The target is the Holliday junction resolvase RusA, a prophage-encoded endonuclease from Microbacterium.

Target sequence: MSADAQTGRRSVVIDVLGVPAPQGSKRAFVVGNRAVISEDSKKTAPWRDSVSAAGVAAMAGAPAFDGALRVEIEFRMPRPRSVKRARPSVKPDVDKLARAVLDSLSAAAVIVDDARIVSLRAEKVYADISGATIRVSEVLA

Starting minibinder: SPVERKLADYFLANKAQAKRSPDPDSILKNFKFQFAGQEQGEAAKYAKKFLKEFKKFIKELKKERQ

Co-folded model of the target and the binder:
Amino acid sequence: MSADAQTGRRSVVIDVLGVPAPQGSKRAFVVGNRAVISEDSKKTAPWRDSVSAAGVAAMAGAPAFDGALRVEIEFRMPRPRSVKRARPSVKPDVDKLARAVLDSLSAAAVIVDDARIVSLRAEKVYADISGATIRVSEVLA
Amino acid sequence: SPVERKLADYFLANKAQAKRSPDPDSILKNFKFQFAGQEQGEAAKYAKKFLKEFKKFIKELKKERQ
Repeated sequence: MSADAQTGRRSVVIDVLGVPAPQGSKRAFVVGNRAVISEDSKKTAPWRDSVSAAGVAAMAGAPAFDGALRVEIEFRMPRPRSVKRARPSVKPDVDKLARAVLDSLSAAAVIVDDARIVSLRAEKVYADISGATIRVSEVLA
Repeated sequence: SPVERKLADYFLANKAQAKRSPDPDSILKNFKFQFAGQEQGEAAKYAKKFLKEFKKFIKELKKERQ
């Protein structure tokens, strides 16, 4: 957590490791005579838990952001050895990756409500260490 | 290497967090996810090493608290 002494506006940087996972549609199917609901990615819940835990740690007890907010996210995606493309122009969709992060920020009380976000930037890049860097900052209302 | 240094920084921060935490198993769970997810290249090599060491650390920390 940091505050700009000249403006009093706060910001936080949350850095989390792990392969980013998207928030996708849930699917229902039948196993035996029971209905089962599963997420599109089995890794979404643990990814969201890690983002929330990193958010709680970064906030260090400070009150949740409640003003007008800018959120910036860099998703560091793993590059398989066979892949030659420069940018991860494949699934998971960047908007679904952002959705999972925003839900995690709300769950961790980093932000009061994602409706506060007036500016959202998210991008995917290939990197040697997978994870995400998330910046939340107050903006002039 | 920058990769090793970044992973080492996370490793040390998580050790400190575990020492302060009443629930070191939850710290281990998050650490496993973060480091086991590094499956390629130099990051996979160092992540595997740090994960092995972190598991040992958590085991010893819990033993000391008994």

Structures and outcomes alike are computed, not measured, with each effect drawn from a comparison of predicted interfaces.

## Candidate 1

What happens with K6E and Y10H in the binder's first helix, plus A36G in its second?

Prediction: The candidate outperforms the starting binder in silico and becomes the working design. Binder Glu6 rests against target Ile129 as lysine did, though its negative charge lies near target Asp15. Binder His10 keeps tyrosine's packing against target Asp15 and Leu17 but loses the hydrogen bond to Asp15. Binder position 36 has no lasting contact either way. These contacts do not explain the gain.

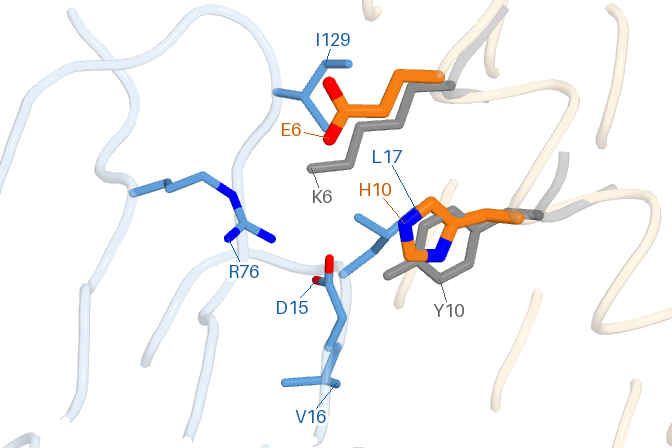
Y10H and K6E, old side chains in gray and new in orange, with target Asp15, Leu17 and Ile129 in blue. Each close-up shows one of several predicted models, with close polar atoms joined by dashes; the text counts only contacts that most of the models share.

## Candidate 2

How do V3N and L7F in helix 1 fare alongside Q34L in helix 2?

Prediction: Predicted affinity is far lower than the working design's. Binder Val3 and Leu7 normally cover target Ile129, a good hydrophobic match, while binder Gln34 lies against target Leu17. The variant cannot be placed reliably, and no single substitution can be blamed.

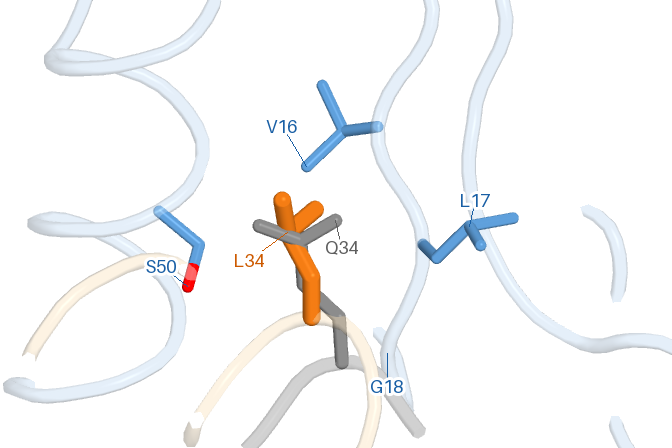
Q34L with target Val16, Leu17, Gly18 and Ser50.

## Candidate 3

What if two glutamines become rings, through Q34H in helix 2 and Q38F in the following loop?

Prediction: This pair underperforms badly in silico, leaving the binding mode uncertain. In the working design, binder Gln38 fits against target Ile129 and Ser130 and hydrogen-bonds to the Ser130 backbone. A phenylalanine side chain cannot make that bond, though the histidine may also contribute to the loss.

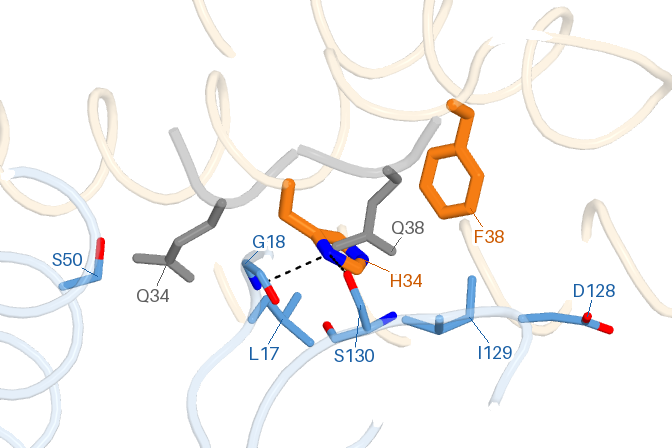
Q34H and Q38F with target Leu17, Ile129 and Ser130.

## Candidate 4

What does H10M do alone in helix 1?

Prediction: It sharply lowers predicted affinity. Binder Met10 still reaches target Leu17 but gives up histidine's contact with target Asp15. A polar ring may suit this boundary between an acid and a hydrophobic residue better than a flexible, nonpolar chain.

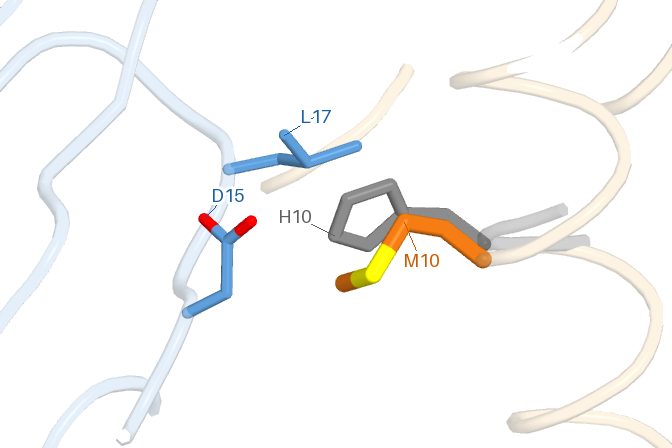
H10M with target Asp15 and Leu17.

## Candidate 5

Where do N30T and Q34V in helix 2 lead when joined by Q40D in the loop?

Prediction: The candidate underperforms by a wide margin in silico, with no dependable placement. Beforehand, binder Asn30 grazes target Asp49, Ser50 and Ala53, binder Gln34 meets target Leu17, and binder Gln40 leans on target Arg79. Threonine and valine branch close to the backbone and could unsettle the helix, but their effects are not isolated.

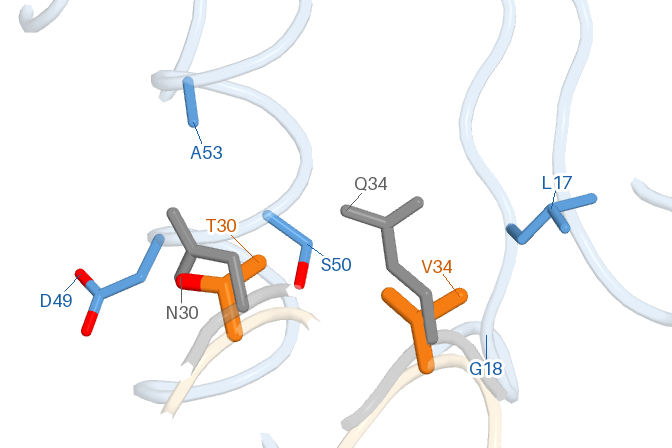
Q34V and N30T with target Leu17, Asp49, Ser50 and Ala53.

## Candidate 6

How about N30L and Q34I, with G41E at the start of helix 3?

Prediction: Predicted affinity is again much lower, and the arrangement of the complex is unresolved. Binder Asn30 and Gly41 have only marginal contacts to lose, the latter with target Arg81. Suspicion falls on replacing binder Gln34, a feature shared with three earlier large losses, though never tested alone.

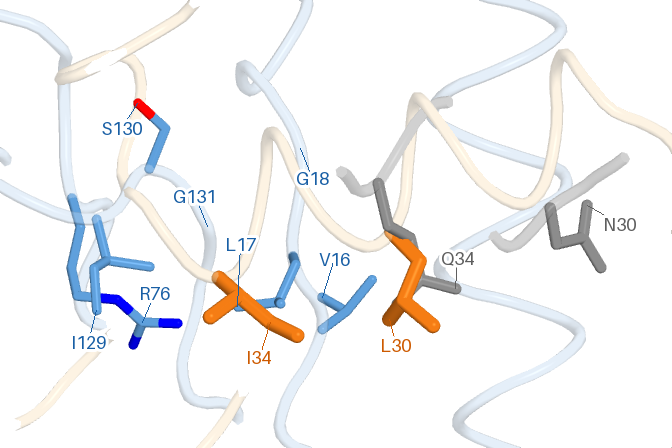
Q34I and N30L, overlaid on the earlier design's pose, with target Leu17, Arg76 and Ile129.

## Candidate 7

Does N30S by itself make a difference?

Prediction: Predicted affinity is about the same, and the substitution is not kept. Binder Asn30 skims target Asp49, Ser50 and Ala53, whereas serine skims only Ser50. Such light contacts probably contribute little.

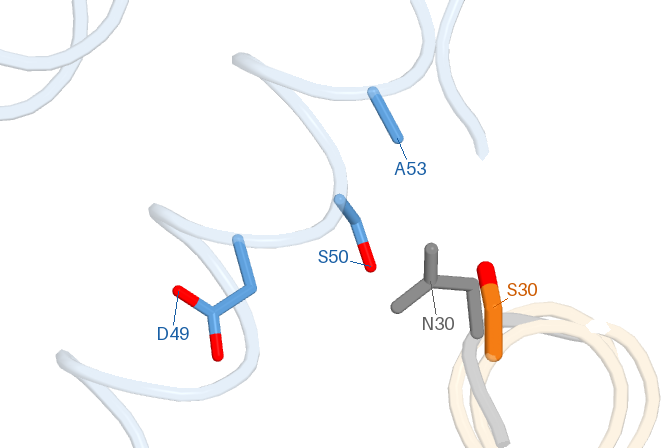
N30S with target Asp49, Ser50 and Ala53.

## Candidate 8

What follows from pairing H10R in helix 1 with Q38A in the loop?

Prediction: The pair heavily underperforms the working design in silico and yields no trustworthy pose. Alanine is probably too short to replace binder Gln38 against target Ile129 and Ser130, and its side chain cannot hydrogen-bond. Arginine could in principle pair with target Asp15, but its role here is unknown.

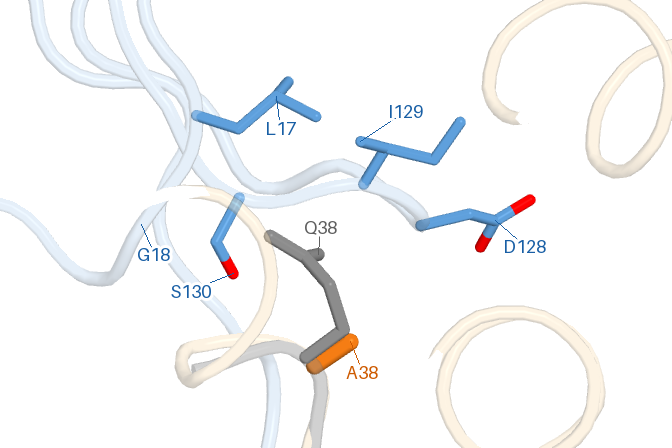
Q38A, overlaid on the earlier design's pose, with target Asp128, Ile129 and Ser130.

## Candidate 9

How does the binder respond to F35S in helix 2?

Prediction: Predicted affinity falls steeply. Binder Phe35 presses against target Leu17, and with serine the binder has no well-defined position. Because the substitution stands alone, it suggests that a large hydrophobic side chain matters here, for covering Leu17 or supporting the binder's fold.

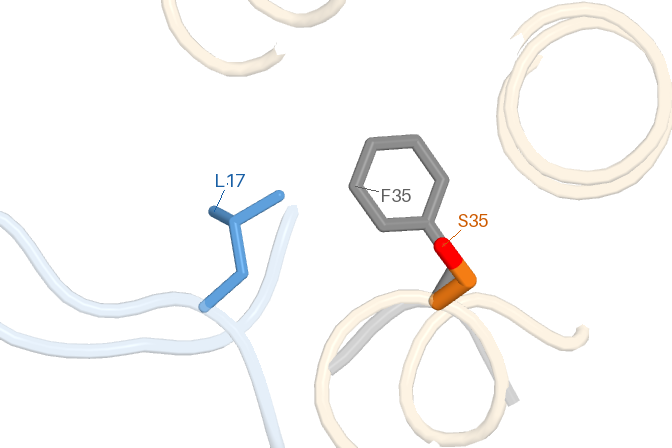
F35S with target Leu17.

## Candidate 10

And what of F33E, in the same helix?

Prediction: It roughly ties with the working design in silico and is not adopted. Binder Phe33 lies across target Gly18, Pro46, Trp47 and Ser50. Glutamate instead hydrogen-bonds to Ser50, near the like charge of target Asp49. Meanwhile, binder Lys29 gains a salt bridge to Asp49, binder Asn30 settles against target Ala53, and binder Gln38 trades packing for another hydrogen bond at target Ser130. These new contacts may offset the missing ring.

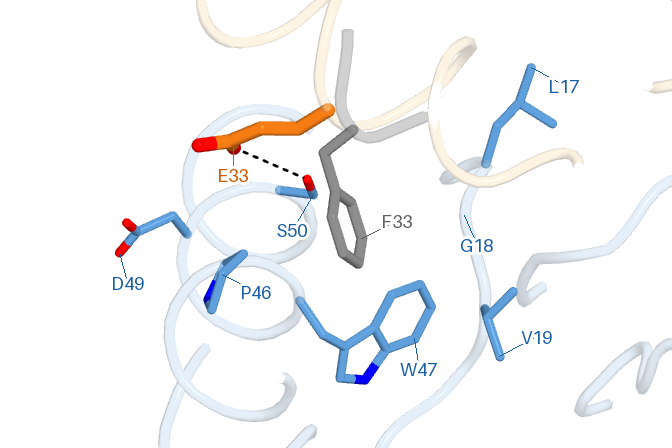
F33E with target Pro46, Trp47, Asp49 and Ser50.

## Candidate 11

What comes of shortening a helix 1 side chain with Q17N?

Prediction: Predicted affinity is higher, so Q17N joins the working design. Binder Gln17 brushes target Ala53 and Ala57, while asparagine, with the same amide on a shorter chain, brushes only Ala57. These faint contacts offer no clear reason for the improvement.

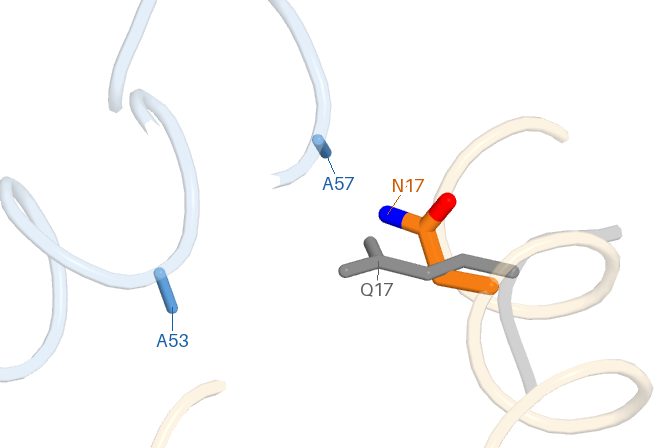
Q17N with target Ala53 and Ala57.

## Candidate 12

How do F33N in helix 2 and Q40G in the loop perform together?

Prediction: They underperform in silico. Binder Asn33 keeps the contact with target Pro46 but loses Gly18 and Trp47. Binder Gly40 drops glutamine's glancing contacts with target Arg79, Pro80, Arg81 and Asp128. Binder Gln38 gains a hydrogen bond to target Ser130, but that apparently falls short of compensating.

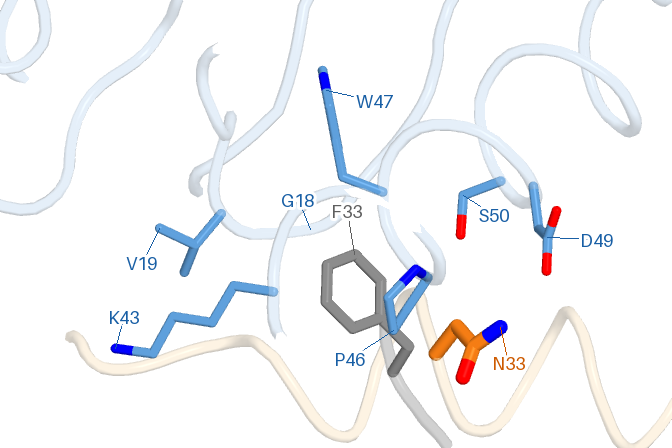
F33N with target Gly18, Pro46 and Trp47.

## Candidate 13

What if F33N comes with H10R instead?

Prediction: Predicted affinity is lower than the working design's. Binder Arg10 forms a salt bridge with target Asp15 and still meets Leu17, but approaches the positive target Arg76. Binder Asn33 only grazes target Pro46, Asp49 and Ser50, and binder Gln38 slips off target Ile129. Binder Val3 and Gln34 gain contacts, so added interactions evidently do not guarantee a net benefit.

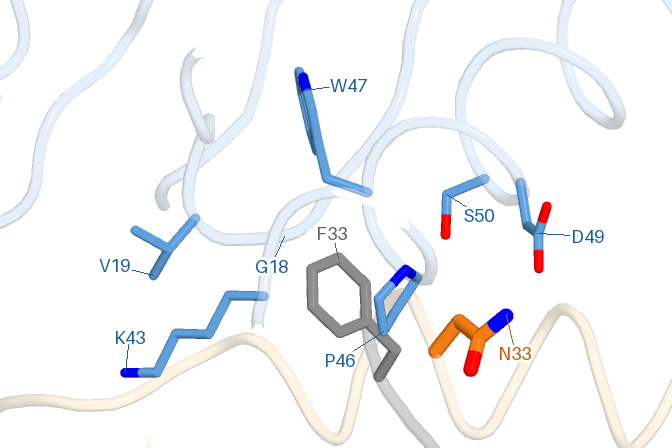
F33N with target Pro46, Trp47, Asp49 and Ser50.

## Candidate 14

What is the effect of Q38T, one polar loop residue for another?

Prediction: It underperforms severely in silico. Binder Thr38 loses glutamine's packing against target Ile129 and Ser130, along with the backbone hydrogen bond. In the altered pose it merely skims target Val19 and Pro78, while binder Ala43 meets target Asp128. Polarity alone seems insufficient, and glutamine's reach and amide probably matter.

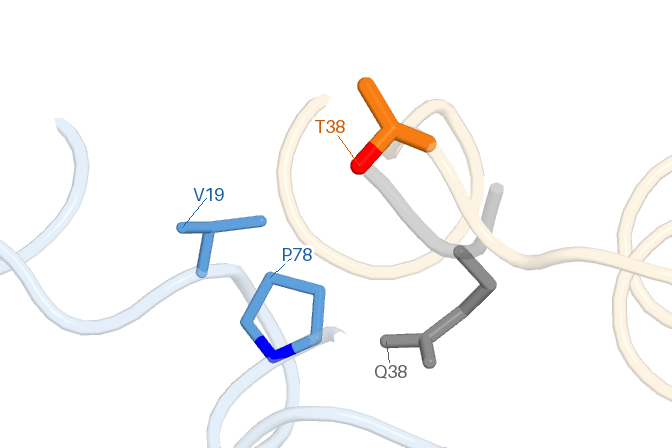
Q38T, with the old binder overlaid on the new pose, beside target Val19 and Pro78.

## Candidate 15

How does I27V in helix 2 combine with Q40G in the loop?

Prediction: The combination outperforms the working design in silico, and both substitutions carry forward. Binder position 27 has no persistent target contact before or after. Binder Gly40 retains only a light touch on target Asp128, while binder Glu39 now rests against target Pro78. Glycine may let the loop adjust, but it also appears in a losing pair with F33N, and neither substitution is tested alone.

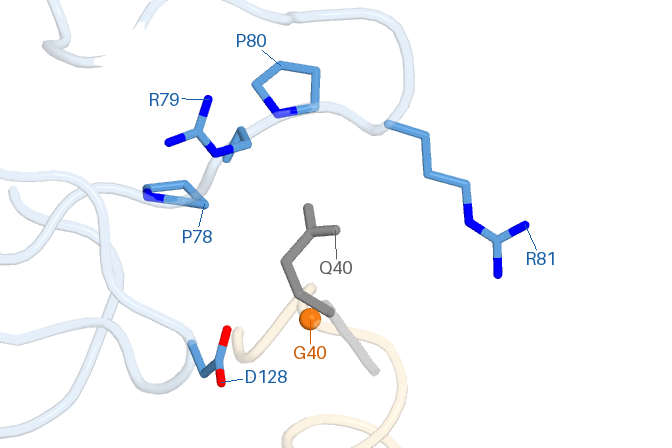
Q40G with target Pro78, Arg79, Pro80, Arg81 and Asp128.

## Candidate 16

What do G37S and G41P do on either side of the loop?

Prediction: Predicted affinity rises, and both enter the working design. At the end of helix 2, binder Ser37 turns glycine's faint contact with target Val19 into packing and a hydrogen bond to its backbone. In helix 3, binder Pro41 newly brushes target Asp128, and the backbone of binder Ala43 hydrogen-bonds to that aspartate. Replacing two glycines may also stiffen the region, though the credit cannot be divided.

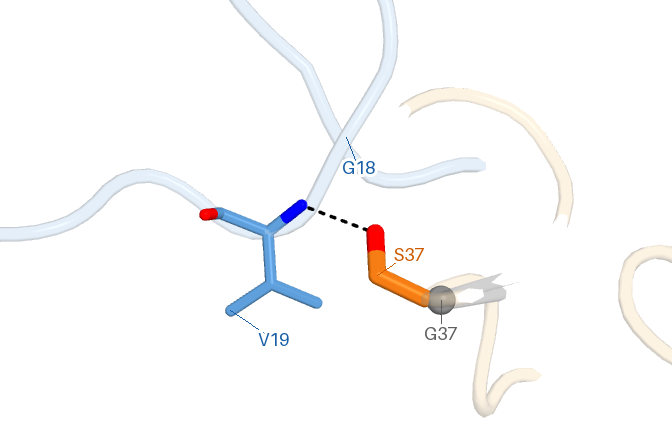
G37S with target Gly18 and Val19.

## Candidate 17

What results from E6W and H10K in helix 1, together with Q38Y in the loop?

Prediction: Predicted affinity is far lower, and no reliable pose emerges. The substitutions replace binder Glu6 against target Ile129, binder His10 against target Leu17, and binder Gln38 against target Ile129 and Ser130. Tyrosine may fit poorly in glutamine's place, but any of the three could contribute.

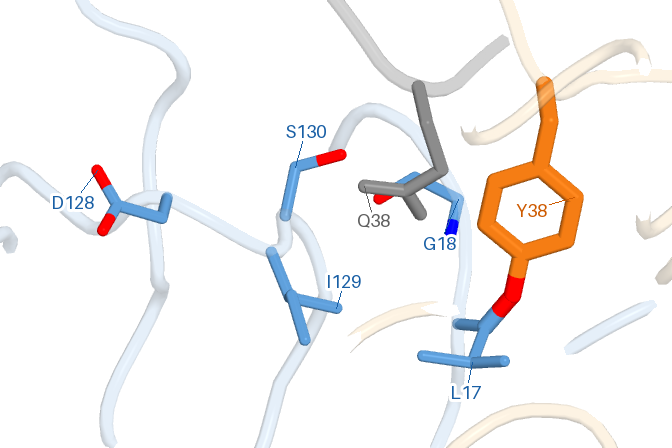
Q38Y with target Asp128, Ile129 and Ser130.

## Candidate 18

How does H10L fare with the loop substitutions Q38H and G40R?

Prediction: The trio greatly underperforms in silico, and its placement is uncertain. It removes binder His10 from target Leu17, binder Gln38 from target Ser130, and the flexible binder Gly40 near target Asp128. Histidine can hydrogen-bond, but its ring may not reproduce glutamine's geometry at position 38. The individual effects remain unknown.

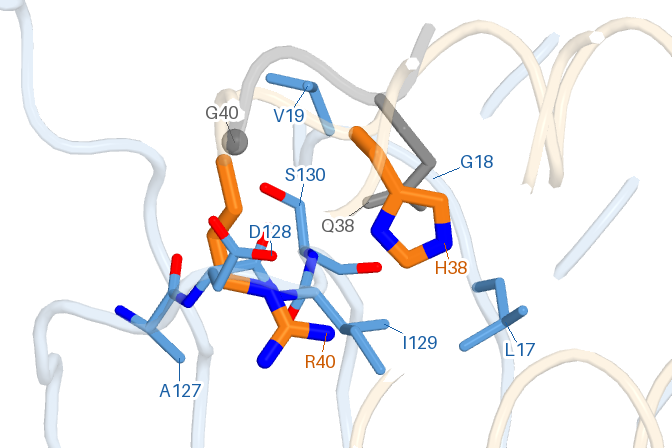
Q38H and G40R, overlaid on the earlier design's pose, with target Asp128, Ile129 and Ser130.

## What the predictions favor

The best design is candidate 16, which carries K6E, Y10H, Q17N, I27V, A36G, G37S, Q40G and G41P. It far outperforms the starting binder in silico, and its interface is predicted with confidence.

Final sequence: SPVERELADHFLANKANAKRSPDPDSVLKNFKFQFGSQEGPEAAKYAKKFLKEFKKFIKELKKERQ

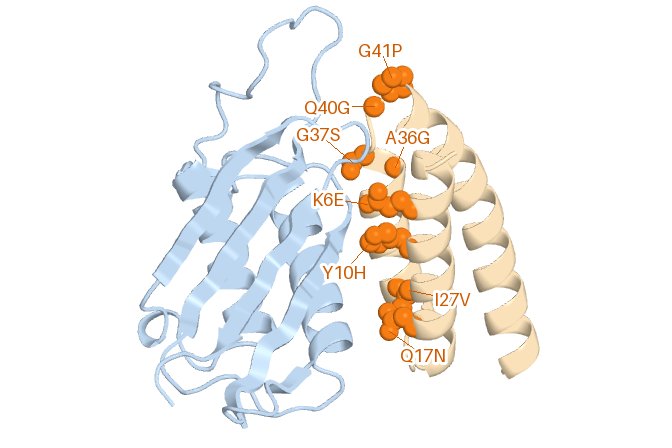
The final complex, with the target pale blue, the binder pale orange and side chains that differ from the start as orange spheres.

The predictions favor a binder that covers target Leu17 and Ile129 and hydrogen-bonds to nearby backbone. Binder Val3, Glu6 and Leu7 gather around Ile129, while binder His10, Gln34 and Phe35 cover Leu17. Single substitutions give the clearest support to a polar ring at binder position 10, a large hydrophobic side chain at 35, and glutamine at 38, reaching the backbone of target Ser130. Glutamine also seems preferred at 34, although that evidence comes only from combinations.

Around the binder's loop, the favored set is Ser37 bonding to target Val19, followed by glycine at 40 and proline at 41. In this setting, binder Glu39 forms a salt bridge with target Lys43, and the backbone of binder Ala43 bonds to target Asp128. Binder position 33 accepts either phenylalanine against target Pro46 and Trp47 or, in an earlier working design, glutamate bonded to target Ser50.

The predictions argue against replacing binder Gln34 or Gln38, shrinking Phe35 to serine, or putting methionine at 10. Asparagine at 33 also loses in both combinations tried.